# Reading a minibinder's interface with a DUF721 protein

The target is a DUF721 domain-containing protein from the bacterial family Anaplasmataceae. Its binding site combines a largely hydrophobic helical surface with neighboring loops and a short, charged stretch of strand.

Target sequence: MSRFVTKHGYKSVNSVVESFVLKHCNLWSISKIEVRLFLNWRSIVGSTIADMASPDRVVFTGNNSGALCLQVKNGGYAMFLQYAIPGMIEKISVYFGFKAIHSIKIRQ

Starting binder, 67 residues long: SMEEKKRVFSFKLGIFSRDLKEYIKDVRKKIDTVGDPELAERKTEHLIENIGISILIIGNAIERALQ

Predicted structure:
């Protein structure tokens, strides 16, 4: 897309998929937090972290907050990702406007 | 009952599968009009990634519903 011309203009490919999945969220009772977090993962946490780990699932505790499970792409990244957890939670909180994820579990 | 849950899931999966097929067709047509091969390759990678993410999200929803 050469330019963001209007609110009525073209959507990015990721935005089109998000709309498609959100349409089906109502049929499946899927959390919109999980959908938006997973489809926008790279833009939320940045390319460096997104190249090291991908989200696997969110476990909700019933307090409008969840634990994010990350799948590490290479075991060598686990220590770095462990130290990056507070920063990731902050970036996710900024994206949602509230603390949607209260803890992150690193899984190999 | 489990049979009713299976029937509801089968119906919902059918709608999702049909909509996903139409989405893939639409995106592939747009990629075919891209003159820049590097941009076309990146759009193809994003399409594959987004399909995988969509499947993961639906799979997680099914697991939760069966618990």
């Amino acid at each position: 897309m050469s330019r963001f011309v209007t609110k009525h203009g073209y959507k990015s490919v990721n935005s089109v998929v998000e709309s498609f999945v959100l349409k089906h969220c109502n049929l499946w009772s899927i959390s919109k937090i999980e959908v938006r977090l997973f489809l926008n993962w790279r833009s939320i946490v940045g390319s460096t972290i997104a190249d090291m780990a991908s989200p696997d699932r969110v476990v909700f505790t019933g307090n409008n907050s969840g634990a994010l499970c990350l799948q590490v792409k290479n075991g060598g990244y686990a220590m770095f990702l462990q130290y990056a957890i507070p920063g990731m939670i902050e970036k996710i909180s900024v994206y949602f406007g509230f603390k949607a994820i209260h803890s992150i579990k690193i899984r190999q | 009952s489990m049979e009713e849950k299976k029937r509801v899931f089968s119906f919902k999966l059918g709608i999702f599968s049909r909509d996903l097929k139409e989405y893939i067709k639409d995106v592939r047509k747009k990629i075919d009009t891209v003159g820049d091969p590097e941009l076309a390759e990146r759009k193809t990678e994003h399409l594959i990634e987004n399909i995988g993410i969509s499947i993961l999200i639906i799979g997680n929803a099914i697991e939760r519903a069966l618990q």

The binder initially sets its first helix against target Phe20, His24 and Trp28. Its second helix crosses target Ile30 and Phe38 and reaches the charged trio of Glu34, Asp56 and Arg57.

All structures and binding outcomes here come from computation, and none from experiment. Each variant mutates the binder and is compared with the parent sequence, meaning the best design up to that point.

## 1. Ser10Ala, Gly14Ile and Asn60Lys

What happens when two first-helix positions become more hydrophobic and position 60 gains a charge?

Prediction: Binding is predicted to diminish. In the parent sequence, Ser10 and Gly14 make no lasting target contact, while Asn60 hydrogen-bonds to target Glu34, Arg57 and the Asp56 backbone. Disrupting that network is a plausible cause, but the variant cannot be placed reliably on the target.

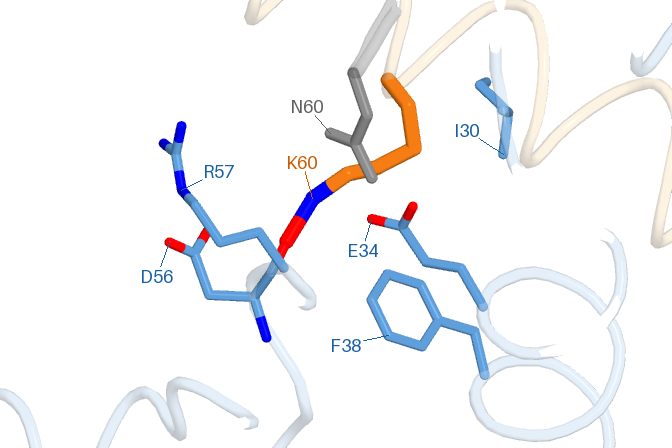
Asn60Lys near target Glu34, Asp56 and Arg57, with the old side chain gray, the new one orange and target residues blue. In every panel, a dashed line is a polar contact in that particular model; some don't hold up in repeat predictions, and the text doesn't count them.

## 2. Leu56His

How does histidine compare with leucine beside the target's strand?

Prediction: This mutation is predicted to boost binding and joins the parent sequence. Histidine keeps leucine's contacts with target Phe38 and Asp56, and adds hydrogen bonds to that aspartate's side chain and backbone. A polar ring appears well suited to this border between hydrophobic and charged surfaces.

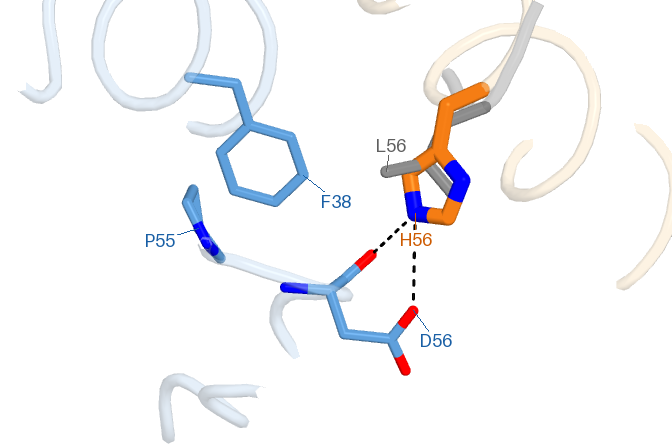
Leu56His beside target Phe38, Pro55 and Asp56.

## 3. Phe16His, Asn60Gln and Arg64Gln

What follows from placing a histidine and two glutamines at existing contacts?

Prediction: The combination is predicted to diminish binding sharply, and no dependable bound arrangement emerges. In the parent sequence, Phe16 rests against target Phe20 and His24, and Arg64 forms a salt bridge with target Glu34. Glutamine cannot supply that charge, and at position 60 its extra length may misalign the hydrogen bonds. The three effects cannot be separated.

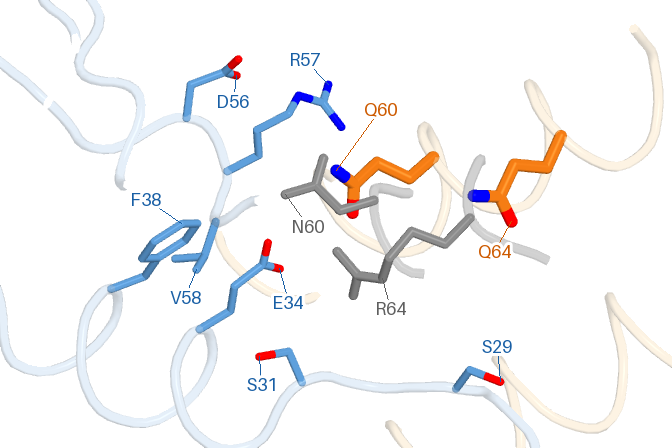
Asn60Gln and Arg64Gln, overlaid on the parent's pose, near target Glu34, Asp56 and Arg57.

## 4. Leu20Ala and Tyr23Leu

Does side-chain size matter midway along the first helix?

Prediction: Predicted binding is essentially unchanged, so the parent sequence stays. Binder Ala20 still reaches target Phe20. Leu23 retains tyrosine's contacts with target Val16, Val17 and Phe20, though not its hydrogen bond to the Val17 backbone. New contacts elsewhere, including binder Ile15 with target Leu27, may compensate.

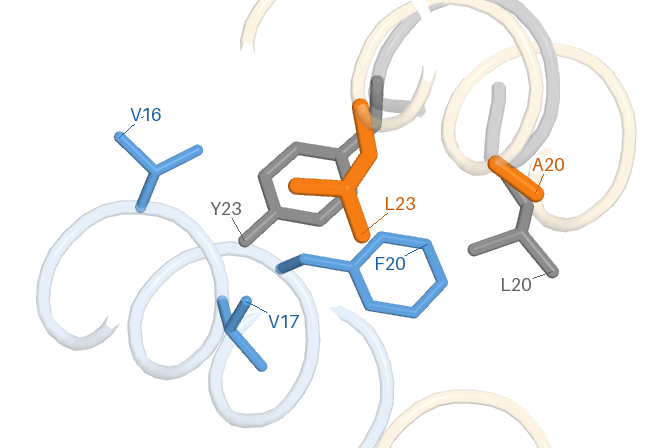
Tyr23Leu and Leu20Ala against target Val16, Val17 and Phe20.

## 5. Tyr23Phe and Lys43Leu

What comes of removing a hydroxyl and a positive charge?

Prediction: Together they are predicted to boost binding strongly, and both carry forward. Phe23 gives up the hydrogen bond but keeps the same hydrophobic neighbors. Where Lys43 only grazes target Val13, Leu43 meets target Gly9 and Tyr10. Binder Leu39 and His46 also gain contacts with target Val5 and Tyr10, respectively, suggesting a benefit from engaging the target's N-terminal loop.

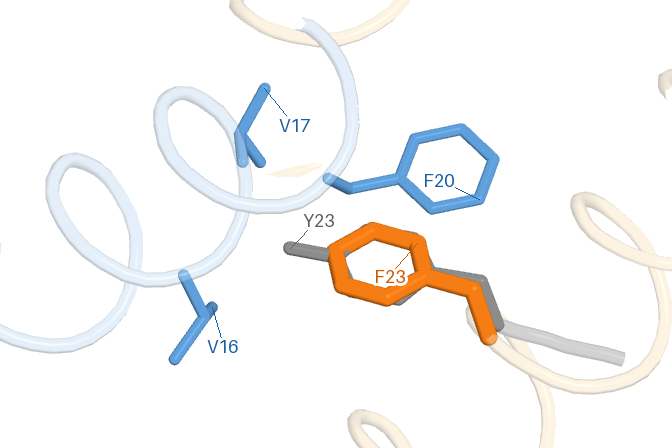
Tyr23Phe beside target Val16, Val17 and Phe20.

## 6. Phe16Met

How does a flexible side chain compare with an aromatic ring at position 16?

Prediction: Methionine is predicted to diminish binding. It preserves contact with target Phe20 and His24 but loses Trp28, which binder Phe9 now touches. A broad, rigid ring probably fits this aromatic cluster better.

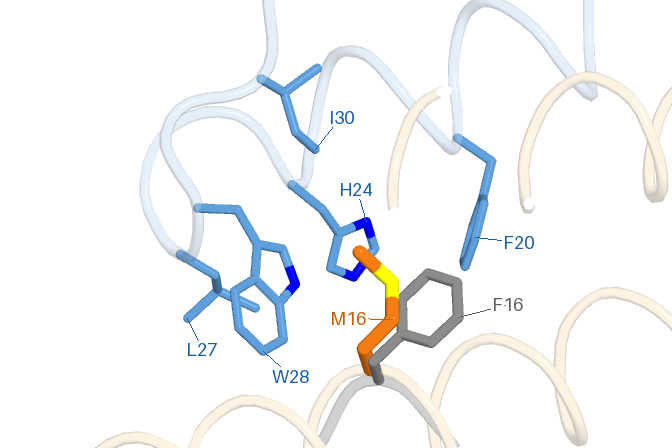
Phe16Met among target Phe20, His24 and Trp28.

## 7. Phe23Leu and Asn50Leu

What if both helices present leucine to target Val17?

Prediction: Binding is predicted to hold steady, and neither mutation is kept. Leu23 touches the same residues as phenylalanine. Leu50 trades asparagine's hydrogen bond to target Asn14 and contact with target Leu39 for packing against target Val13 and Asn14, while retaining Val17. The gains and losses may cancel.

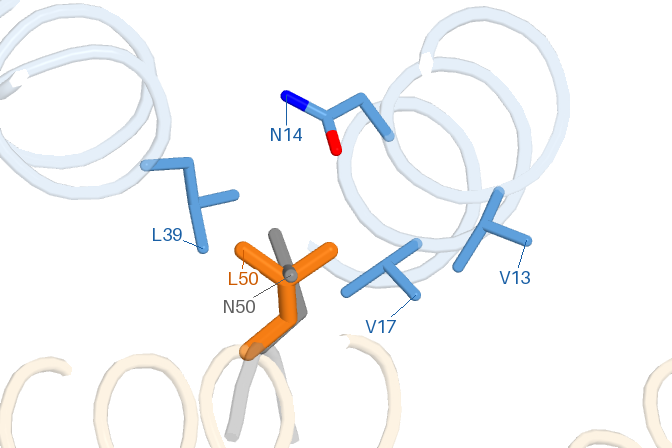
Asn50Leu near target Val13, Asn14, Val17 and Leu39.

## 8. Leu39Met and Leu47Met

What does exchanging two second-helix leucines for methionines do?

Prediction: The pair is predicted to diminish binding greatly. Binder position 39 switches from target Val5 to Tyr10, and position 47 retains only a glancing contact with target Val13. Binder His46 loses that valine too, so poorer coverage of it may contribute, although these modest shifts do not fully explain so large a drop.

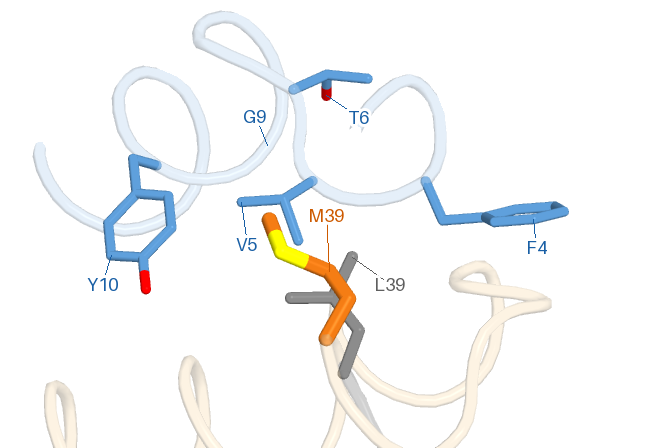
Leu39Met near target Val5, Gly9 and Tyr10.

## 9. Phe23Leu and His46Glu

How does leucine at position 23 fare alongside glutamate at 46?

Prediction: This variant is predicted to boost binding and becomes the parent sequence. Glu46 gives up histidine's contact with target Tyr10, keeps Val13 and hydrogen-bonds to the Asn14 backbone. Leu23 now touches only target Phe20. Carboxylates suit exposed backbone amides near the start of a helix, which could explain the gain, though Glu46 is not tested alone.

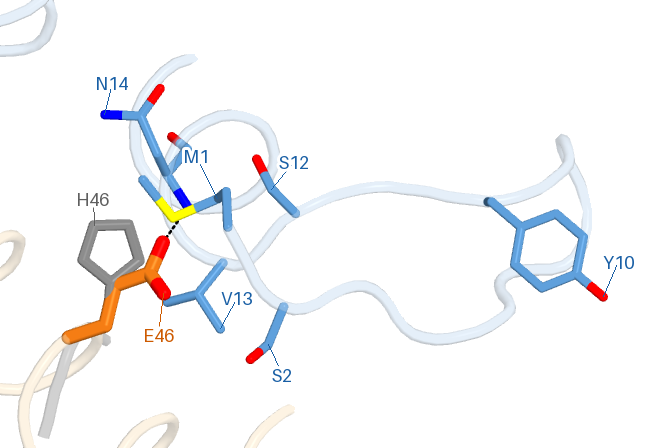
His46Glu beside target Tyr10, Val13 and Asn14.

## 10. Lys12Asn and Leu13Asn

What is the effect of two asparagines beside target Trp28?

Prediction: They are predicted to diminish binding. Asn12 keeps lysine's hydrogen bond to the target Leu27 backbone but loses Trp28, and Asn13 only brushes the ring that leucine rests against. Binder Ala61 and Ile62 also lose that contact. Short, polar side chains seem to cover the tryptophan poorly.

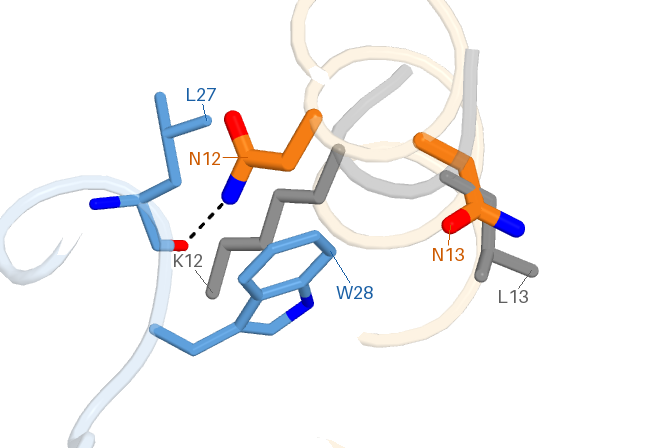
Lys12Asn and Leu13Asn beside target Leu27 and Trp28.

## 11. Leu23Tyr, Glu46Asn and Asn50His

How does a different set of polar groups fare along the target helix?

Prediction: Binding is predicted to diminish steeply. Tyr23 regains target Val16 and Val17, but Asn46 has no persistent partner and His50 touches only target Leu39. The hydrogen bonds from positions 46 and 50 to target Asn14 both disappear, a likely cost. Binder Arg18 also approaches the similarly charged target Lys23.

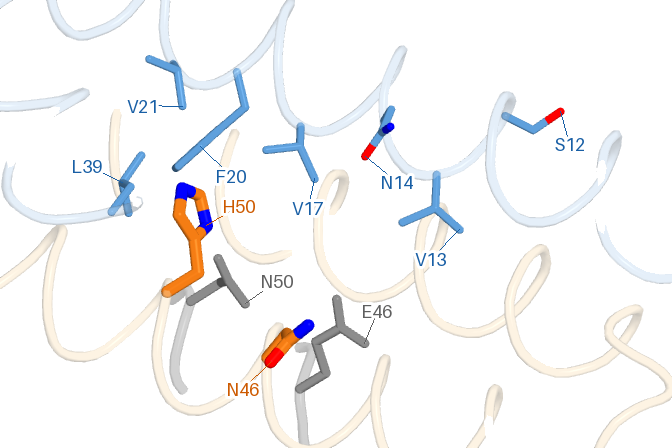
Asn50His and Glu46Asn near target Val13, Asn14 and Leu39.

## 12. Lys30Arg, Leu39Lys and Ala61Ile

What happens with new basic side chains by the target's N-terminal loop and more bulk at position 61?

Prediction: The trio is predicted to boost binding, and all three carry forward. Arg30 extends lysine's contact with target Phe4 to Thr6 and Lys7. Lys39 hydrogen-bonds to the target Arg3 backbone, where leucine only skims Ser2. Ile61 keeps target Ile30 but loses Trp28, and binder Lys12 and Leu13 lose contacts nearby. The loop gains may outweigh those losses.

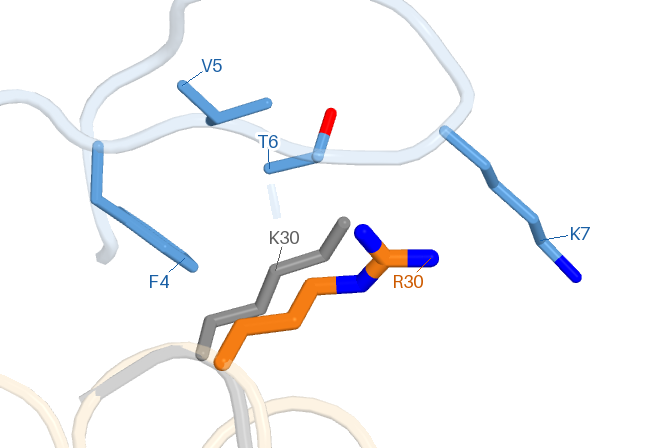
Lys30Arg along target Phe4, Thr6 and Lys7.

## 13. Ile15Leu and Phe16Leu

What do adjacent leucines do at the aromatic cluster?

Prediction: These mutations are predicted to diminish binding substantially. Leu15 makes faint contact with target His24 and Leu27, where isoleucine has no steady partner. Leu16 keeps target Phe20 and His24 but loses Trp28. The binder shifts, and its Arg30 loses target Phe4 and Thr6. As with methionine, the missing ring at 16 is a plausible cause.

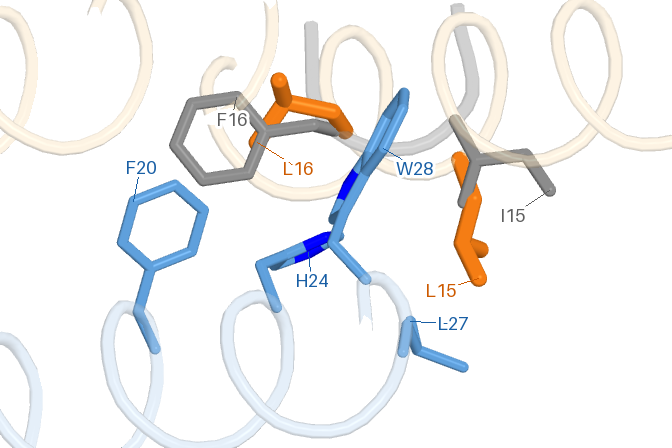
Phe16Leu and Ile15Leu near target Phe20, His24, Leu27 and Trp28.

## 14. Asp19Ile and Arg30Gln

What follows when two charged first-helix residues become neutral?

Prediction: Neutralizing them this way is predicted to diminish binding sharply. Ile19 still lies against target Phe20 and His24 but cannot make aspartate's hydrogen bond to the histidine. Gln30 retains only target Phe4, and binder Lys39 loses its bond to the loop. Either region could account for the decline.

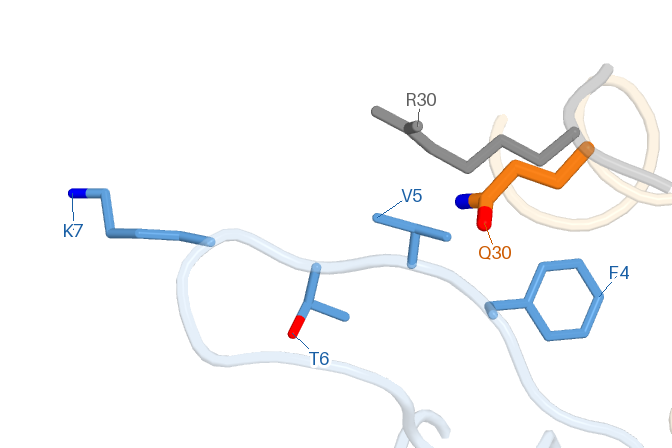
Arg30Gln beside target Phe4, Thr6 and Lys7.

## 15. Arg30Lys and Asn50Leu

How does lysine at position 30 combine with leucine at 50?

Prediction: The variant is predicted to diminish binding. Lys30 keeps the charge but touches only target Thr6, while Leu50 again exchanges the hydrogen bond to target Asn14 for packing around Val13. Since Asn50Leu is part of a neutral pair in variant 7, losing arginine's broad loop contact may matter more, though the surrounding sequence differs.

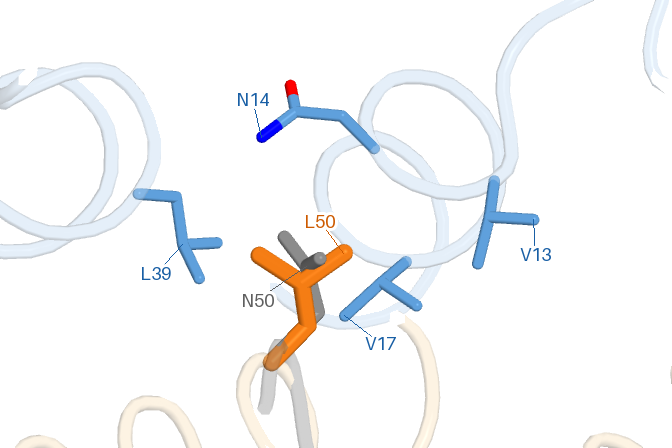
Asn50Leu among target Val13, Asn14, Val17 and Leu39.

## 16. Arg30Tyr, Asn50Glu and Asn60Lys

What do an aromatic ring and two new charges bring?

Prediction: Binding is predicted to diminish greatly. Tyr30 reaches only target Phe4. Glu50 keeps the hydrogen bond to target Asn14 but loses target Leu39. Lys60 forms a salt bridge with target Asp56 in place of asparagine's hydrogen-bond network. That new charge pair apparently cannot offset the combined losses.

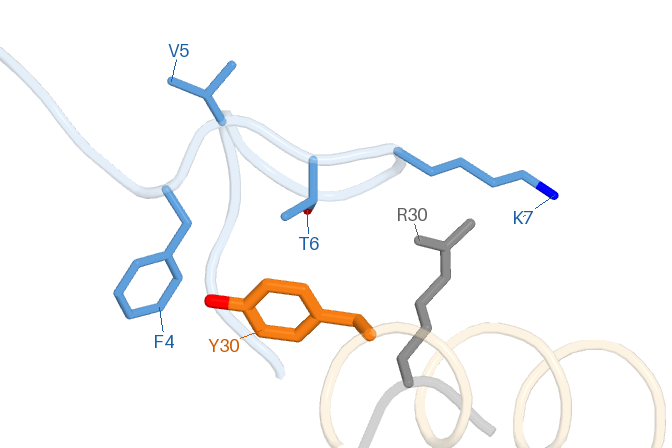
Arg30Tyr near target Phe4, Thr6 and Lys7.

## 17. Phe9Val and Ile61Ala

How do smaller side chains fare around target Trp28?

Prediction: The pair is predicted to boost binding, and both are kept. Val9 lightly touches target Trp28, whereas Phe9 has no stable contact. Ala61 regains the tryptophan while keeping target Ile30, and binder Lys12 and Leu13 recover target Leu27 and Trp28, respectively. Less bulk may let both helices settle around the ring.

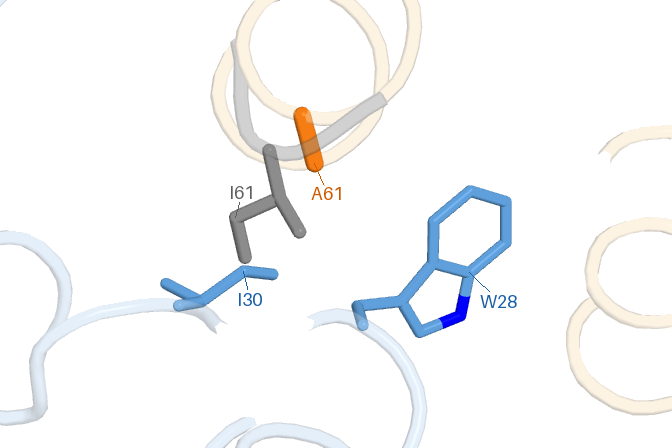
Ile61Ala beside target Trp28 and Ile30.

## The top-ranked design

Variant 17 ranks best overall and is predicted to bind far better than the start. It carries Phe9Val, Tyr23Leu, Lys30Arg, Leu39Lys, Lys43Leu, His46Glu and Leu56His.

Final sequence: SMEEKKRVVSFKLGIFSRDLKELIKDVRKRIDTVGDPEKAERLTEELIENIGISIHIIGNAIERALQ

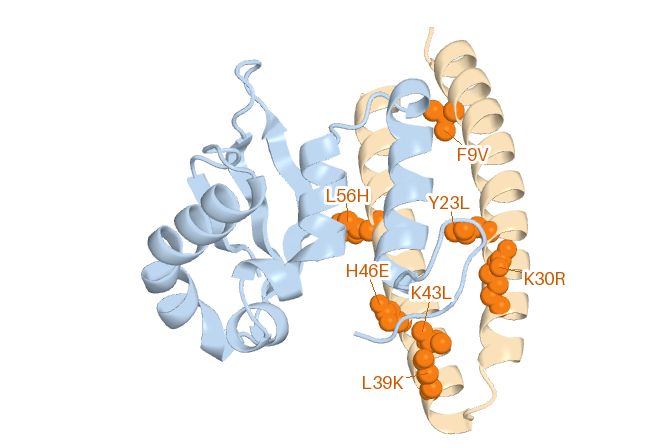
The final complex, with the target pale blue, the binder pale orange and side chains that differ from the start as orange spheres.

## What this target wants from a binder

At the target's aromatic cluster, the predictions favor phenylalanine at binder position 16 and a hydrogen-bonding aspartate at 19. Binder Lys12, Leu13, Ile58, Ile62 and a small Ala61 surround target Trp28, while binder Ile53 and Ile57 cover target Phe38. Position 23 is more forgiving, accepting leucine or phenylalanine.

Near the target's N-terminus, the favored designs combine binder Arg30, Lys39 and Leu43 along the loop with Leu47 against target Val13, and Glu46 and Asn50 hydrogen-bonding to target Asn14. These preferences come from grouped mutations, so individual contributions remain uncertain.

At the charged edge, the predictions favor binder His56, the only gain isolated by a single mutation. Beside it, Asn60 supplies hydrogen bonds, and Glu63 and Arg64 pair with target Arg57 and Glu34, respectively.

The predictions disfavor designs that replace phenylalanine at 16, put short polar residues at 12 and 13, pair methionines at 39 and 47, or give up Arg30 or the hydrogen bonds of Asn60. Matching charge or hydrophobicity alone seems insufficient here: a side chain also needs the shape and reach to meet its partner.